# Editing a minibinder against a Paenibacillus HEAT repeat domain-containing protein

Target, the HEAT repeat protein: MYKELDTLLTDFQDADNYWYDVGCLTAEKLIKMFKQEDWNKFSDDLLTKSLGWQKRLAYCLGDGSNLVELKILLTLASVEDADLFEVCIDSLRSFTSEENKRIIRENRFIIDKVKEVIPKTGVVSRGIFHDFLDNIDEDFLN

Starting binder: NKEIEILAYKIYLYYKYVYKKYKKKNGNSEEVKELYKKQRRIIQKAMHYARQGNKEEVLKIYLAA

In silico complex, binder last:
């Protein structure tokens, strides 16, 4: 499963309608079939991949029952790219269990960065970032 | 530029309202999770086209809502 997903994320030429409508659904099906060894390999290679690969992956993660997906998203959120960061935060909103919220709250770098970028972003992005903070009971104004 | 941003914002508000209403009625069901995922895809698509300045694609999404 890892090789099939890596190929899909690598070879995808168009991030427009096809990825959002079809490509992401295919990736989600592959991710559901991952075993622990698939996740281990995926995690080891994560930061060696292109920004396009990372963004396509981050968009498809968000099954709140999977701790490995949470850890991958937190890792990708540390990459210095504004679009990747937003996709990661959008996907992190799906992790609503109390255990997941606690893990997210412990990552102060990401939370501080969300608060920093809110005044610099458009209205839709700002809404997504505020929803993220609300989900983890974090006050934007502190 | 502002017109495109306003359309994207209306799309976001519409789906946020629909999701909140549905979640309040149905709780944490699998149907609510699937609705969230579908709406997230639509919102992200609208944002993608808005960043590109592609008013036509944003308008298509808005009118389909």
């Amino acid at each position: 499963m890892y090789k099939e997903l890596d190929t899909l994320l690598t070879d995808f030429q168009d991030a427009d309608n096809y990825w959002y409508d079809v490509g992401c659904l295919t990736a989600e099906k592959l991710i559901k079939m991952f075993k622990q060894e698939d996740w281990n390999k995926f995690s080891d290679d994560l930061l060696t991949k292109s920004l396009g690969w990372q963004k396509r992956l981050a968009y498809c993660l968000g099954d709140g029952s999977n701790l490995v997906e949470l850890k991958i998203l937190l890792t990708l959120a540390s990459v210095e790219d504004a679009d990747l960061f937003e996709v990661c935060i959008d996907s992190l909103r799906s992790f609503t269990s109390e255990e997941n919220k606690r893990i997210i709250r412990e990552n102060r770098f990401i939370i501080d960065k969300v608060k920093e970028v809110i005044p610099k972003t458009g209205v839709v992005s700002r809404g997504i970032f505020h929803d993220f903070l609300d989900n983890i009971d974090e006050d934007f104004l502190n | 530029n502002k017109e495109i941003e306003i359309l994207a914002y209306k799309i976001y508000l519409y789906y946020k309202y629909v999701y909140k209403k549905y979640k309040k009625k149905n709780g944490n069901s699998e149907e609510v999770k699937e609705l969230y995922k579908k709406q997230r895809r639509i919102i992200q698509k609208a944002m993608h086209y808005a960043r590109q300045g592609n008013k036509e694609e944003v308008l298509k999404i808005y009118l389909a809502a």

All structures and changes in binding described here were computed, not measured.

## 1. R41→Q, R51→K

On the binder's second helix, R41 formed a salt bridge with target E28 and lay against Y59, while binder R51 paired with target E86. Predicted binding after these edits improved greatly, and the mutant became the running best.

Q41 hydrogen-bonded to target E28 and the Y59 backbone, and K51 bridged target D83 and E86. Binder K37 gained bonds to target E28 and the C60 backbone, as did binder Y36 to target R93. The shorter glutamine may have made room for K37, though neither edit was tested alone.

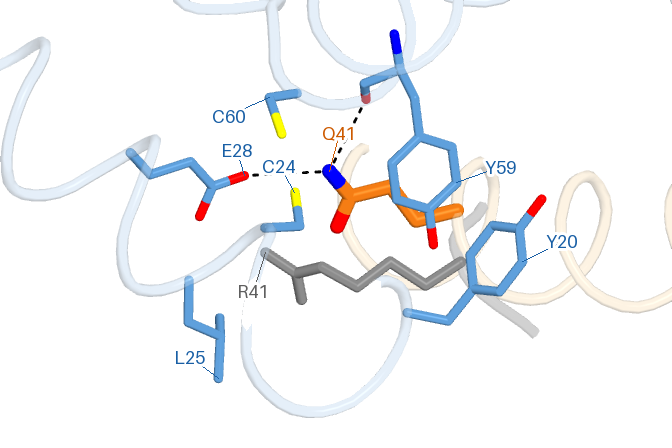
R41→Q, with the old side chain gray, the new one orange, and target residues including E28, Y59 and C60 blue. Each close-up shows one of several predicted models, with close polar atoms joined by dashes; a bond that most other predictions lack is treated as absent in the text.

## 2. Y12→I, R40→F, Q44→N

Y12, on the first helix, contacted target V124, G127 and D131. On the second, R40 bonded to target D90, S91 and S94, and Q44 rested against target Y59 and D90. For this mutant, predicted binding was far lower than for the running best.

No reliable arrangement of the complex emerged. Phenylalanine cannot reproduce arginine's salt bridge or hydrogen bonds, one plausible cost among several.

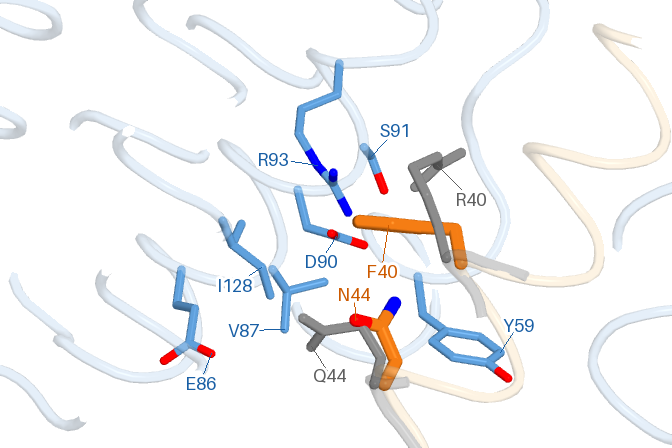
R40→F and Q44→N, overlaid on the earlier pose, near target Y59, D90 and S91.

## 3. I43→L, Y49→R

Both sites lay on the second helix: I43 grazed target V124 and I128, while Y49 touched target D16 and hydrogen-bonded to N17. In this mutant, the modelled interaction was greatly weakened.

The binder's placement was uncertain, so contacts could not explain the loss. Removing the ring at position 49 or altering the packing at 43 might have contributed.

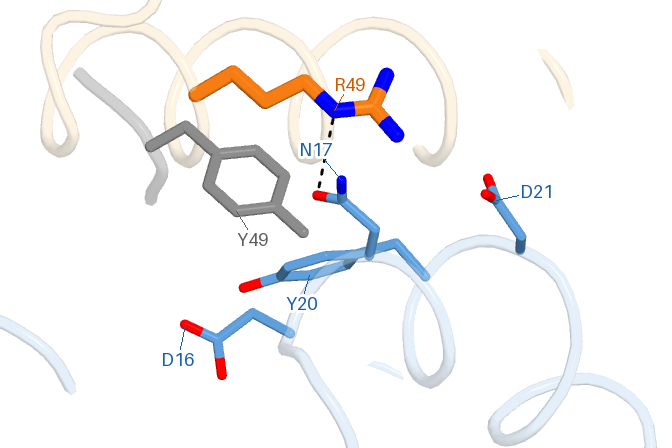
Y49→R beside target D16, N17, Y20 and D21.

## 4. K16→E, R40→Y, E57→F

First-helix K16 paired with target D131, R40 paired with target D90, and third-helix E57 brushed target N17. These edits sent predicted binding far below the running best.

The complex could not be modelled with confidence. Two positive charges facing aspartates were gone, and the new glutamate may have repelled target D131.

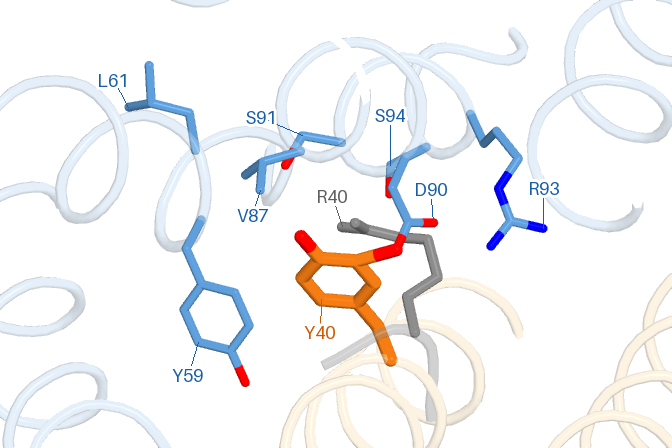
R40→Y among target D90, S91, R93 and S94.

## 5. Q44→A, M47→I, Q52→R

Along the second helix, Q44 met target Y59 and D90, M47 nestled against target E86, V124, S125 and I128, and Q52 hydrogen-bonded to target D16. Computed binding after these edits was sharply reduced.

R52 formed a salt bridge with target D16, but A44 retained only target Y59, and I47 only target V124. The packing lost by the shorter side chains probably outweighed the new charge pair.

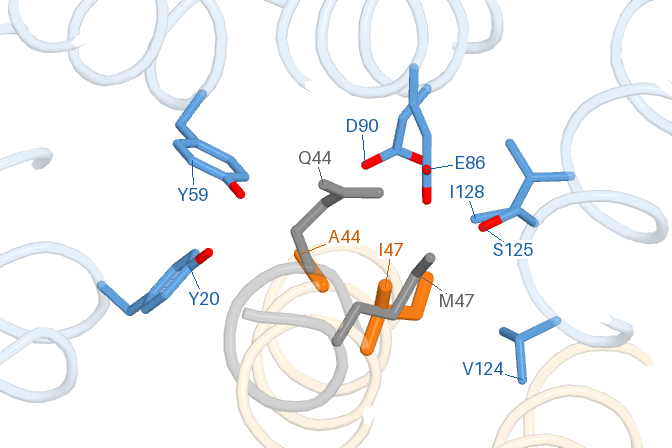
M47→I and Q44→A with target Y59, E86, D90 and V124.

## 6. Y36→R, K45→N, E57→T

Second-helix Y36 contacted target R93 and S94. Further along, K45 lay against target Y20 and paired with D21, while E57 skimmed target N17. For this combination, expected binding was much lower.

No dependable pose was found. Arginine at 36 may have been repelled by target R93, and asparagine at 45 could not preserve the salt bridge.

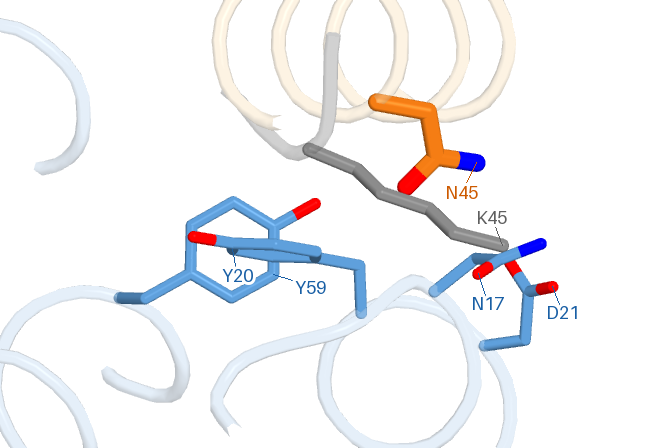
K45→N near target N17, Y20 and D21.

## 7. Y36→L, K37→L, Q44→N

Y36 hydrogen-bonded to target R93, its neighbour K37 bonded to target E28 and the C60 backbone, and Q44 touched target Y59 and D90. In this mutant, the predicted interaction was severely weakened.

Its contacts remained unresolved. Leucine side chains offer neither charge nor hydrogen bonds, so they probably suited this polar patch poorly.

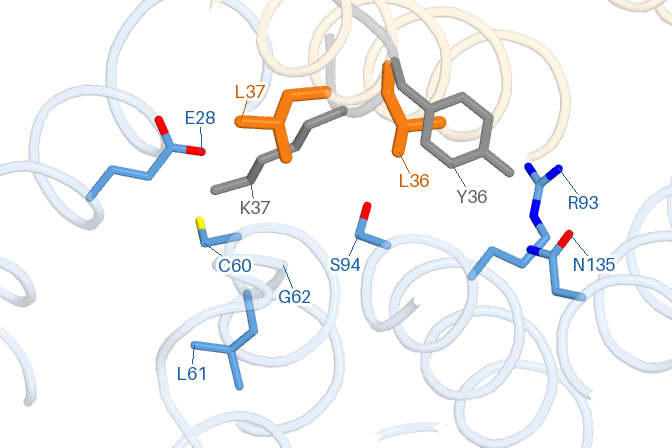
K37→L and Y36→L, superimposed on the earlier pose, with target E28, C60, R93 and S94.

## 8. R40→Y, Q52→D, E57→R

R40 engaged target D90, S91, R93 and S94, Q52 bonded to target D16, and E57 had marginal contact with target N17. With these edits on the binder, computed binding was down steeply against the running best.

The binder could not be placed reliably. Besides the loss of arginine's bonding network, an aspartate facing target D16 may have introduced repulsion.

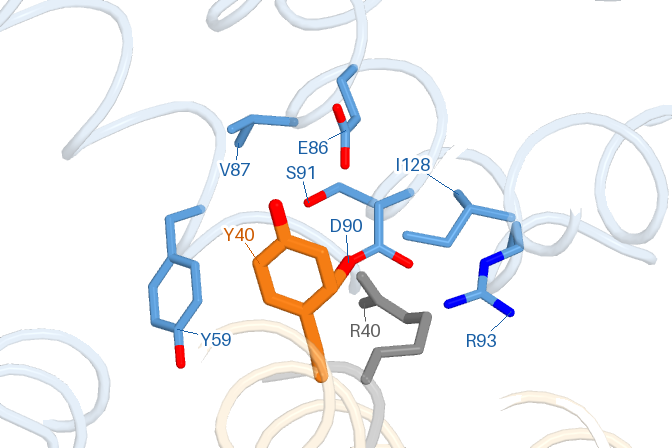
R40→Y beside target Y59, D90, S91 and R93.

## 9. R40→K, K45→R, Y49→S

R40 and K45 formed salt bridges with target D90 and D21, respectively, and Y49 contacted target D16 and N17. Predicted binding after these edits was greatly reduced.

Although the charges were conserved, no trustworthy pose resulted. Lysine's more limited hydrogen bonding or serine's small surface could have mattered, but the effects were inseparable.

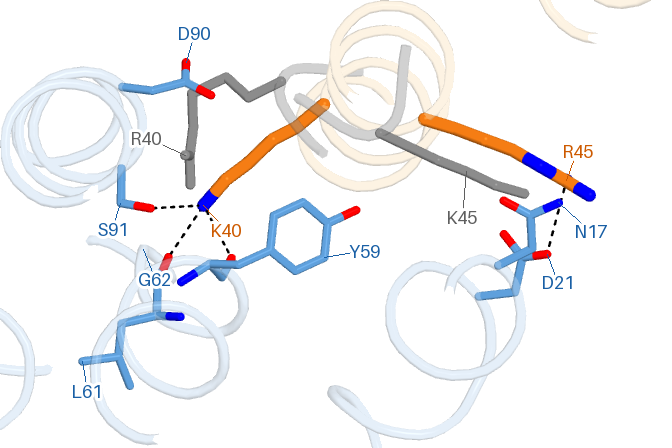
R40→K and K45→R with target N17, D21, D90 and S91.

## 10. Q44→M, Y49→F, E57→D

Q44 sat against target Y59 and D90, Y49 hydrogen-bonded to target N17, and E57 only grazed that asparagine. For this mutant, predicted binding was higher, making it the running best.

M44 added contact with target V87. F49 lay against target D16 and N17 without tyrosine's hydrogen bonds, while D57 gained one to N17. Better hydrophobic packing at 44 may have helped, with D57 compensating for the missing hydroxyl.

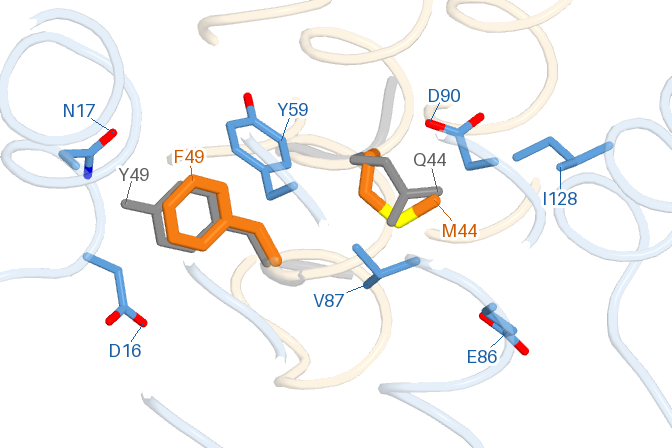
Q44→M and Y49→F with target D16, N17, Y59, V87 and D90.

## 11. Y36→M, K51→W, Q52→N

Y36 leaned on target R93 and S94, K51 bridged target D83 and E86, and Q52 now only brushed target D16. In this mutant, the computed interaction was much weaker than in the new running best.

The binding geometry was uncertain. Bulky, neutral tryptophan was probably a poor substitute for a lysine between two carboxylates.

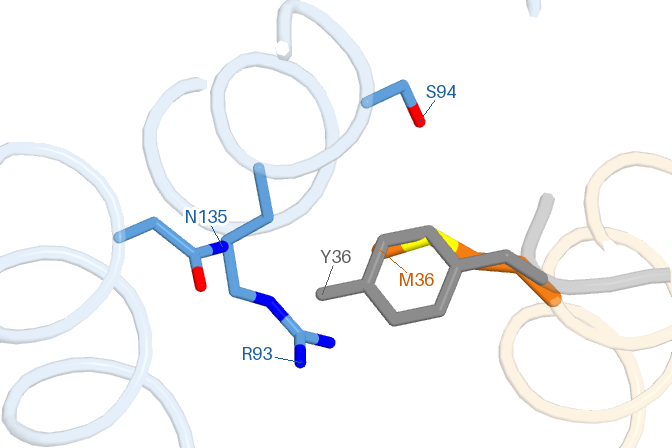
Y36→M near target R93, S94 and N135.

## 12. E5→R, K37→R, F49→I

First-helix E5 lightly touched target V123, K37 contacted target E28, C60 and G62, and F49 covered target D16 and N17. These edits put modelled binding far below the running best.

No convincing pose was available to explain the drop. The larger arginine may have fitted poorly at 37, or isoleucine may have lacked the ring's reach at 49.

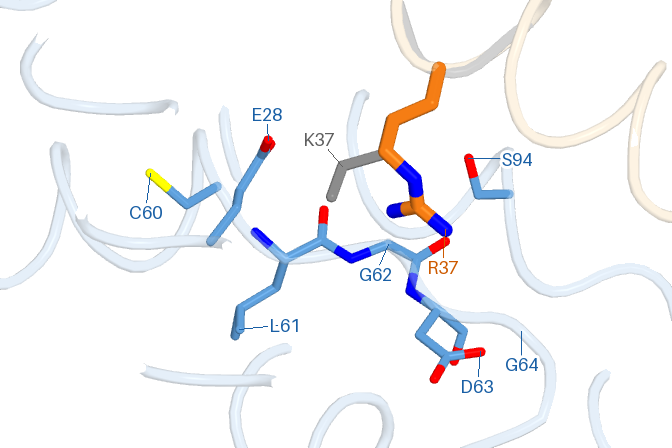
K37→R, laid over the earlier pose, with target E28, C60 and G62.

## 13. K37→M, K45→L, M47→G

K37 and K45 paired with target E28 and D21, respectively, while M47 lay against target E86, V124, S125 and I128. Expected binding after these edits fell sharply.

The prediction did not settle on a complex. Losing two salt bridges was a likely cost, and glycine both removes side-chain packing and tends to destabilize helices.

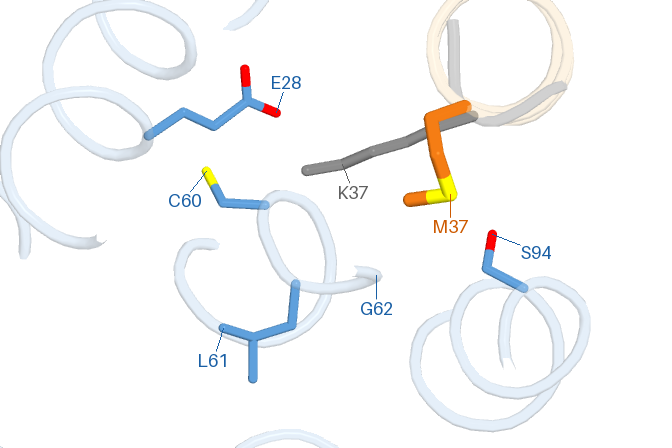
K37→M, overlaid on the earlier pose, beside target E28, C60 and G62.

## 14. Q41→N, M47→N, H48→R

Q41 bonded to target E28 and Y59, and M47 occupied the patch around target V124. Adjacent H48 hydrogen-bonded to target D16 and touched Y20. For these edits, predicted binding was far lower.

N41 reached target Y20 but lost E28, N47 bonded to target E86 and S125 but lost I128, and R48 paired with target D16 but lost Y20. Binder Y36 also left target R93 and S94, suggesting a shift of the helix that the new polar contacts did not offset.

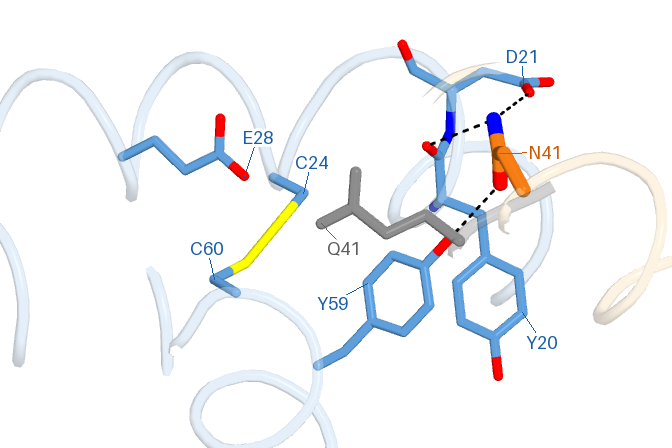
Q41→N among target Y20, E28 and Y59.

## 15. E5→L, Y36→I, R40→P

E5 skimmed target V123, Y36 met target R93 and S94, and R40 bonded to target D90, S91, S94 and the L61 backbone. In this mutant, the modelled interaction was greatly weakened.

New contacts could not be assigned confidently. Proline removed arginine's bonding groups and, lacking a backbone NH, probably disturbed the main binding helix.

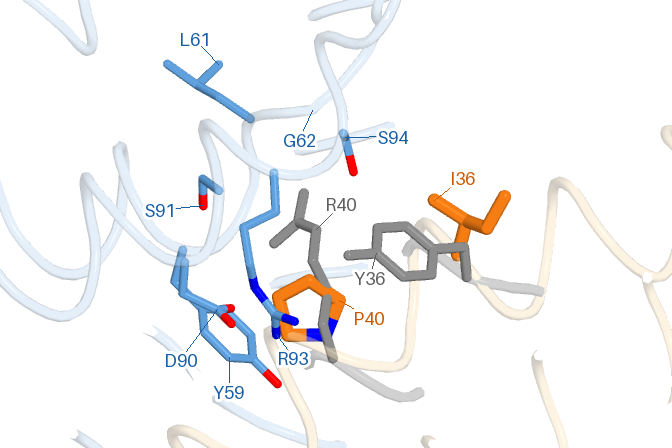
R40→P and Y36→I, superimposed on the earlier pose, with target L61, D90, R93 and S94.

## 16. A8→G, H48→Q, D57→K

First-helix A8 grazed target V124, H48 contacted target D16 and Y20, and D57 hydrogen-bonded to target N17. With these edits, predicted binding was down heavily against the running best.

The pose was too uncertain to reveal a cause. Candidates included loss of the histidine ring beside target Y20 and a first helix loosened by glycine.

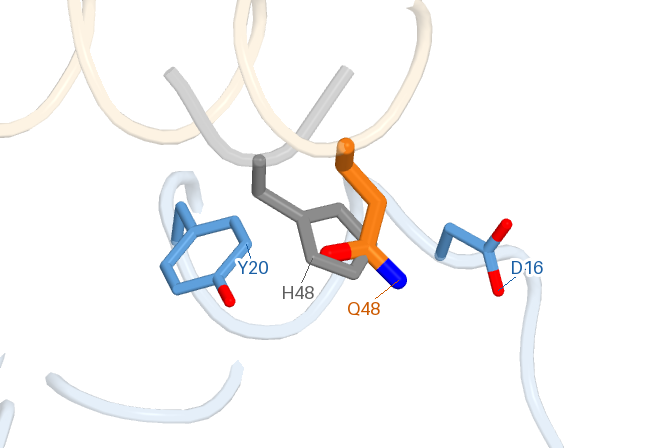
H48→Q beside target D16 and Y20.

## 17. Y36→F, K45→R, M47→L

Y36 hydrogen-bonded to target R93, K45 engaged target Y20 and D21, and M47 touched target E86, V124, S125 and I128. Predicted binding after these edits improved, and the mutant became the running best.

F36 stayed against target R93 and S94 without the hydrogen bond. R45 kept lysine's contacts and added a bond to target N17, L47 retained target E86 and V124, and binder F49 reached target Y20. Gains around target N17 and Y20 may have outweighed the losses, although no edit was isolated.

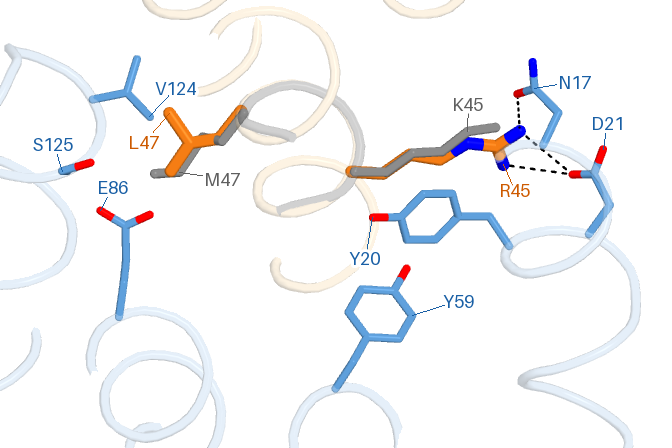
M47→L and K45→R with target N17, Y20, D21, E86 and V124.

## 18. L47→K, D57→E

L47 rested on target E86 and V124, and D57 hydrogen-bonded to target N17. For this pair, computed binding was lower, and the running best stood.

K47 formed a salt bridge with target E86, but binder K51 lost its own to that residue. Neither E57 nor binder R45 hydrogen-bonded to target N17. The new lysine apparently displaced an existing partner while the hold on N17 loosened.

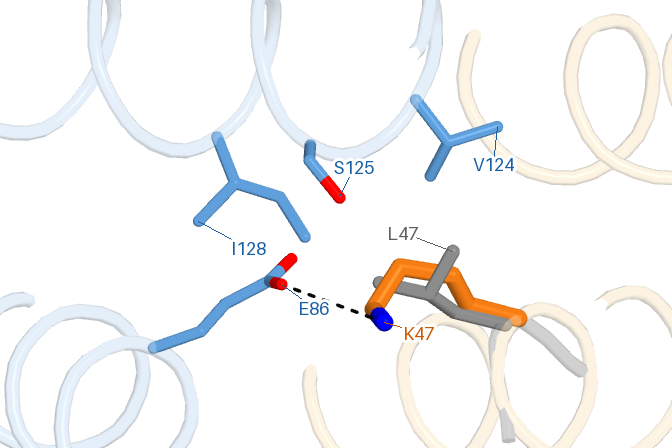
L47→K among target E86, V124, S125 and I128.

## The best design and what the predictions favored

Mutant 17 was best overall, with predicted binding far above the start. It carried the edits of mutants 1, 10 and 17.

Final binder: NKEIEILAYKIYLYYKYVYKKYKKKNGNSEEVKELFKKQRQIIMRALHFAKQGNKEDVLKIYLAA

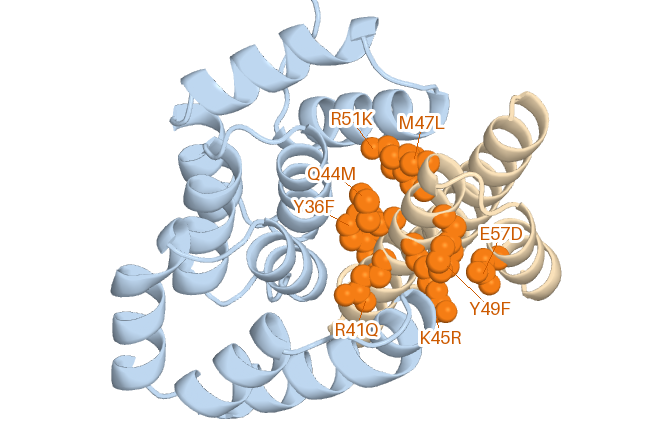
The final complex, with the target pale blue, the binder pale orange and side chains that differ from the start as orange spheres.

The predictions favored a second helix presenting positive charges to the target's acidic residues: binder K37 to E28, R40 to D90, R45 to D21, and K51 to D83 and E86. Hydrogen bonds came from binder Q41 to target E28 and Y59, H48 and Q52 to target D16, and D57 to target N17. On the first helix, Y9 covered target V123 and V124, while Y12 and K16 held target D131.

Between these polar contacts, the favored binder had methionine at 44, leucine at 47 and aromatic rings at 36 and 49, where hydroxyls appeared dispensable. The predictions disfavored replacing K37, R40 or H48, shortening 44, removing either ring, making 47 polar, and putting glycine or proline into the helices. Because every mutant combined edits, these preferences for individual positions remained inferences.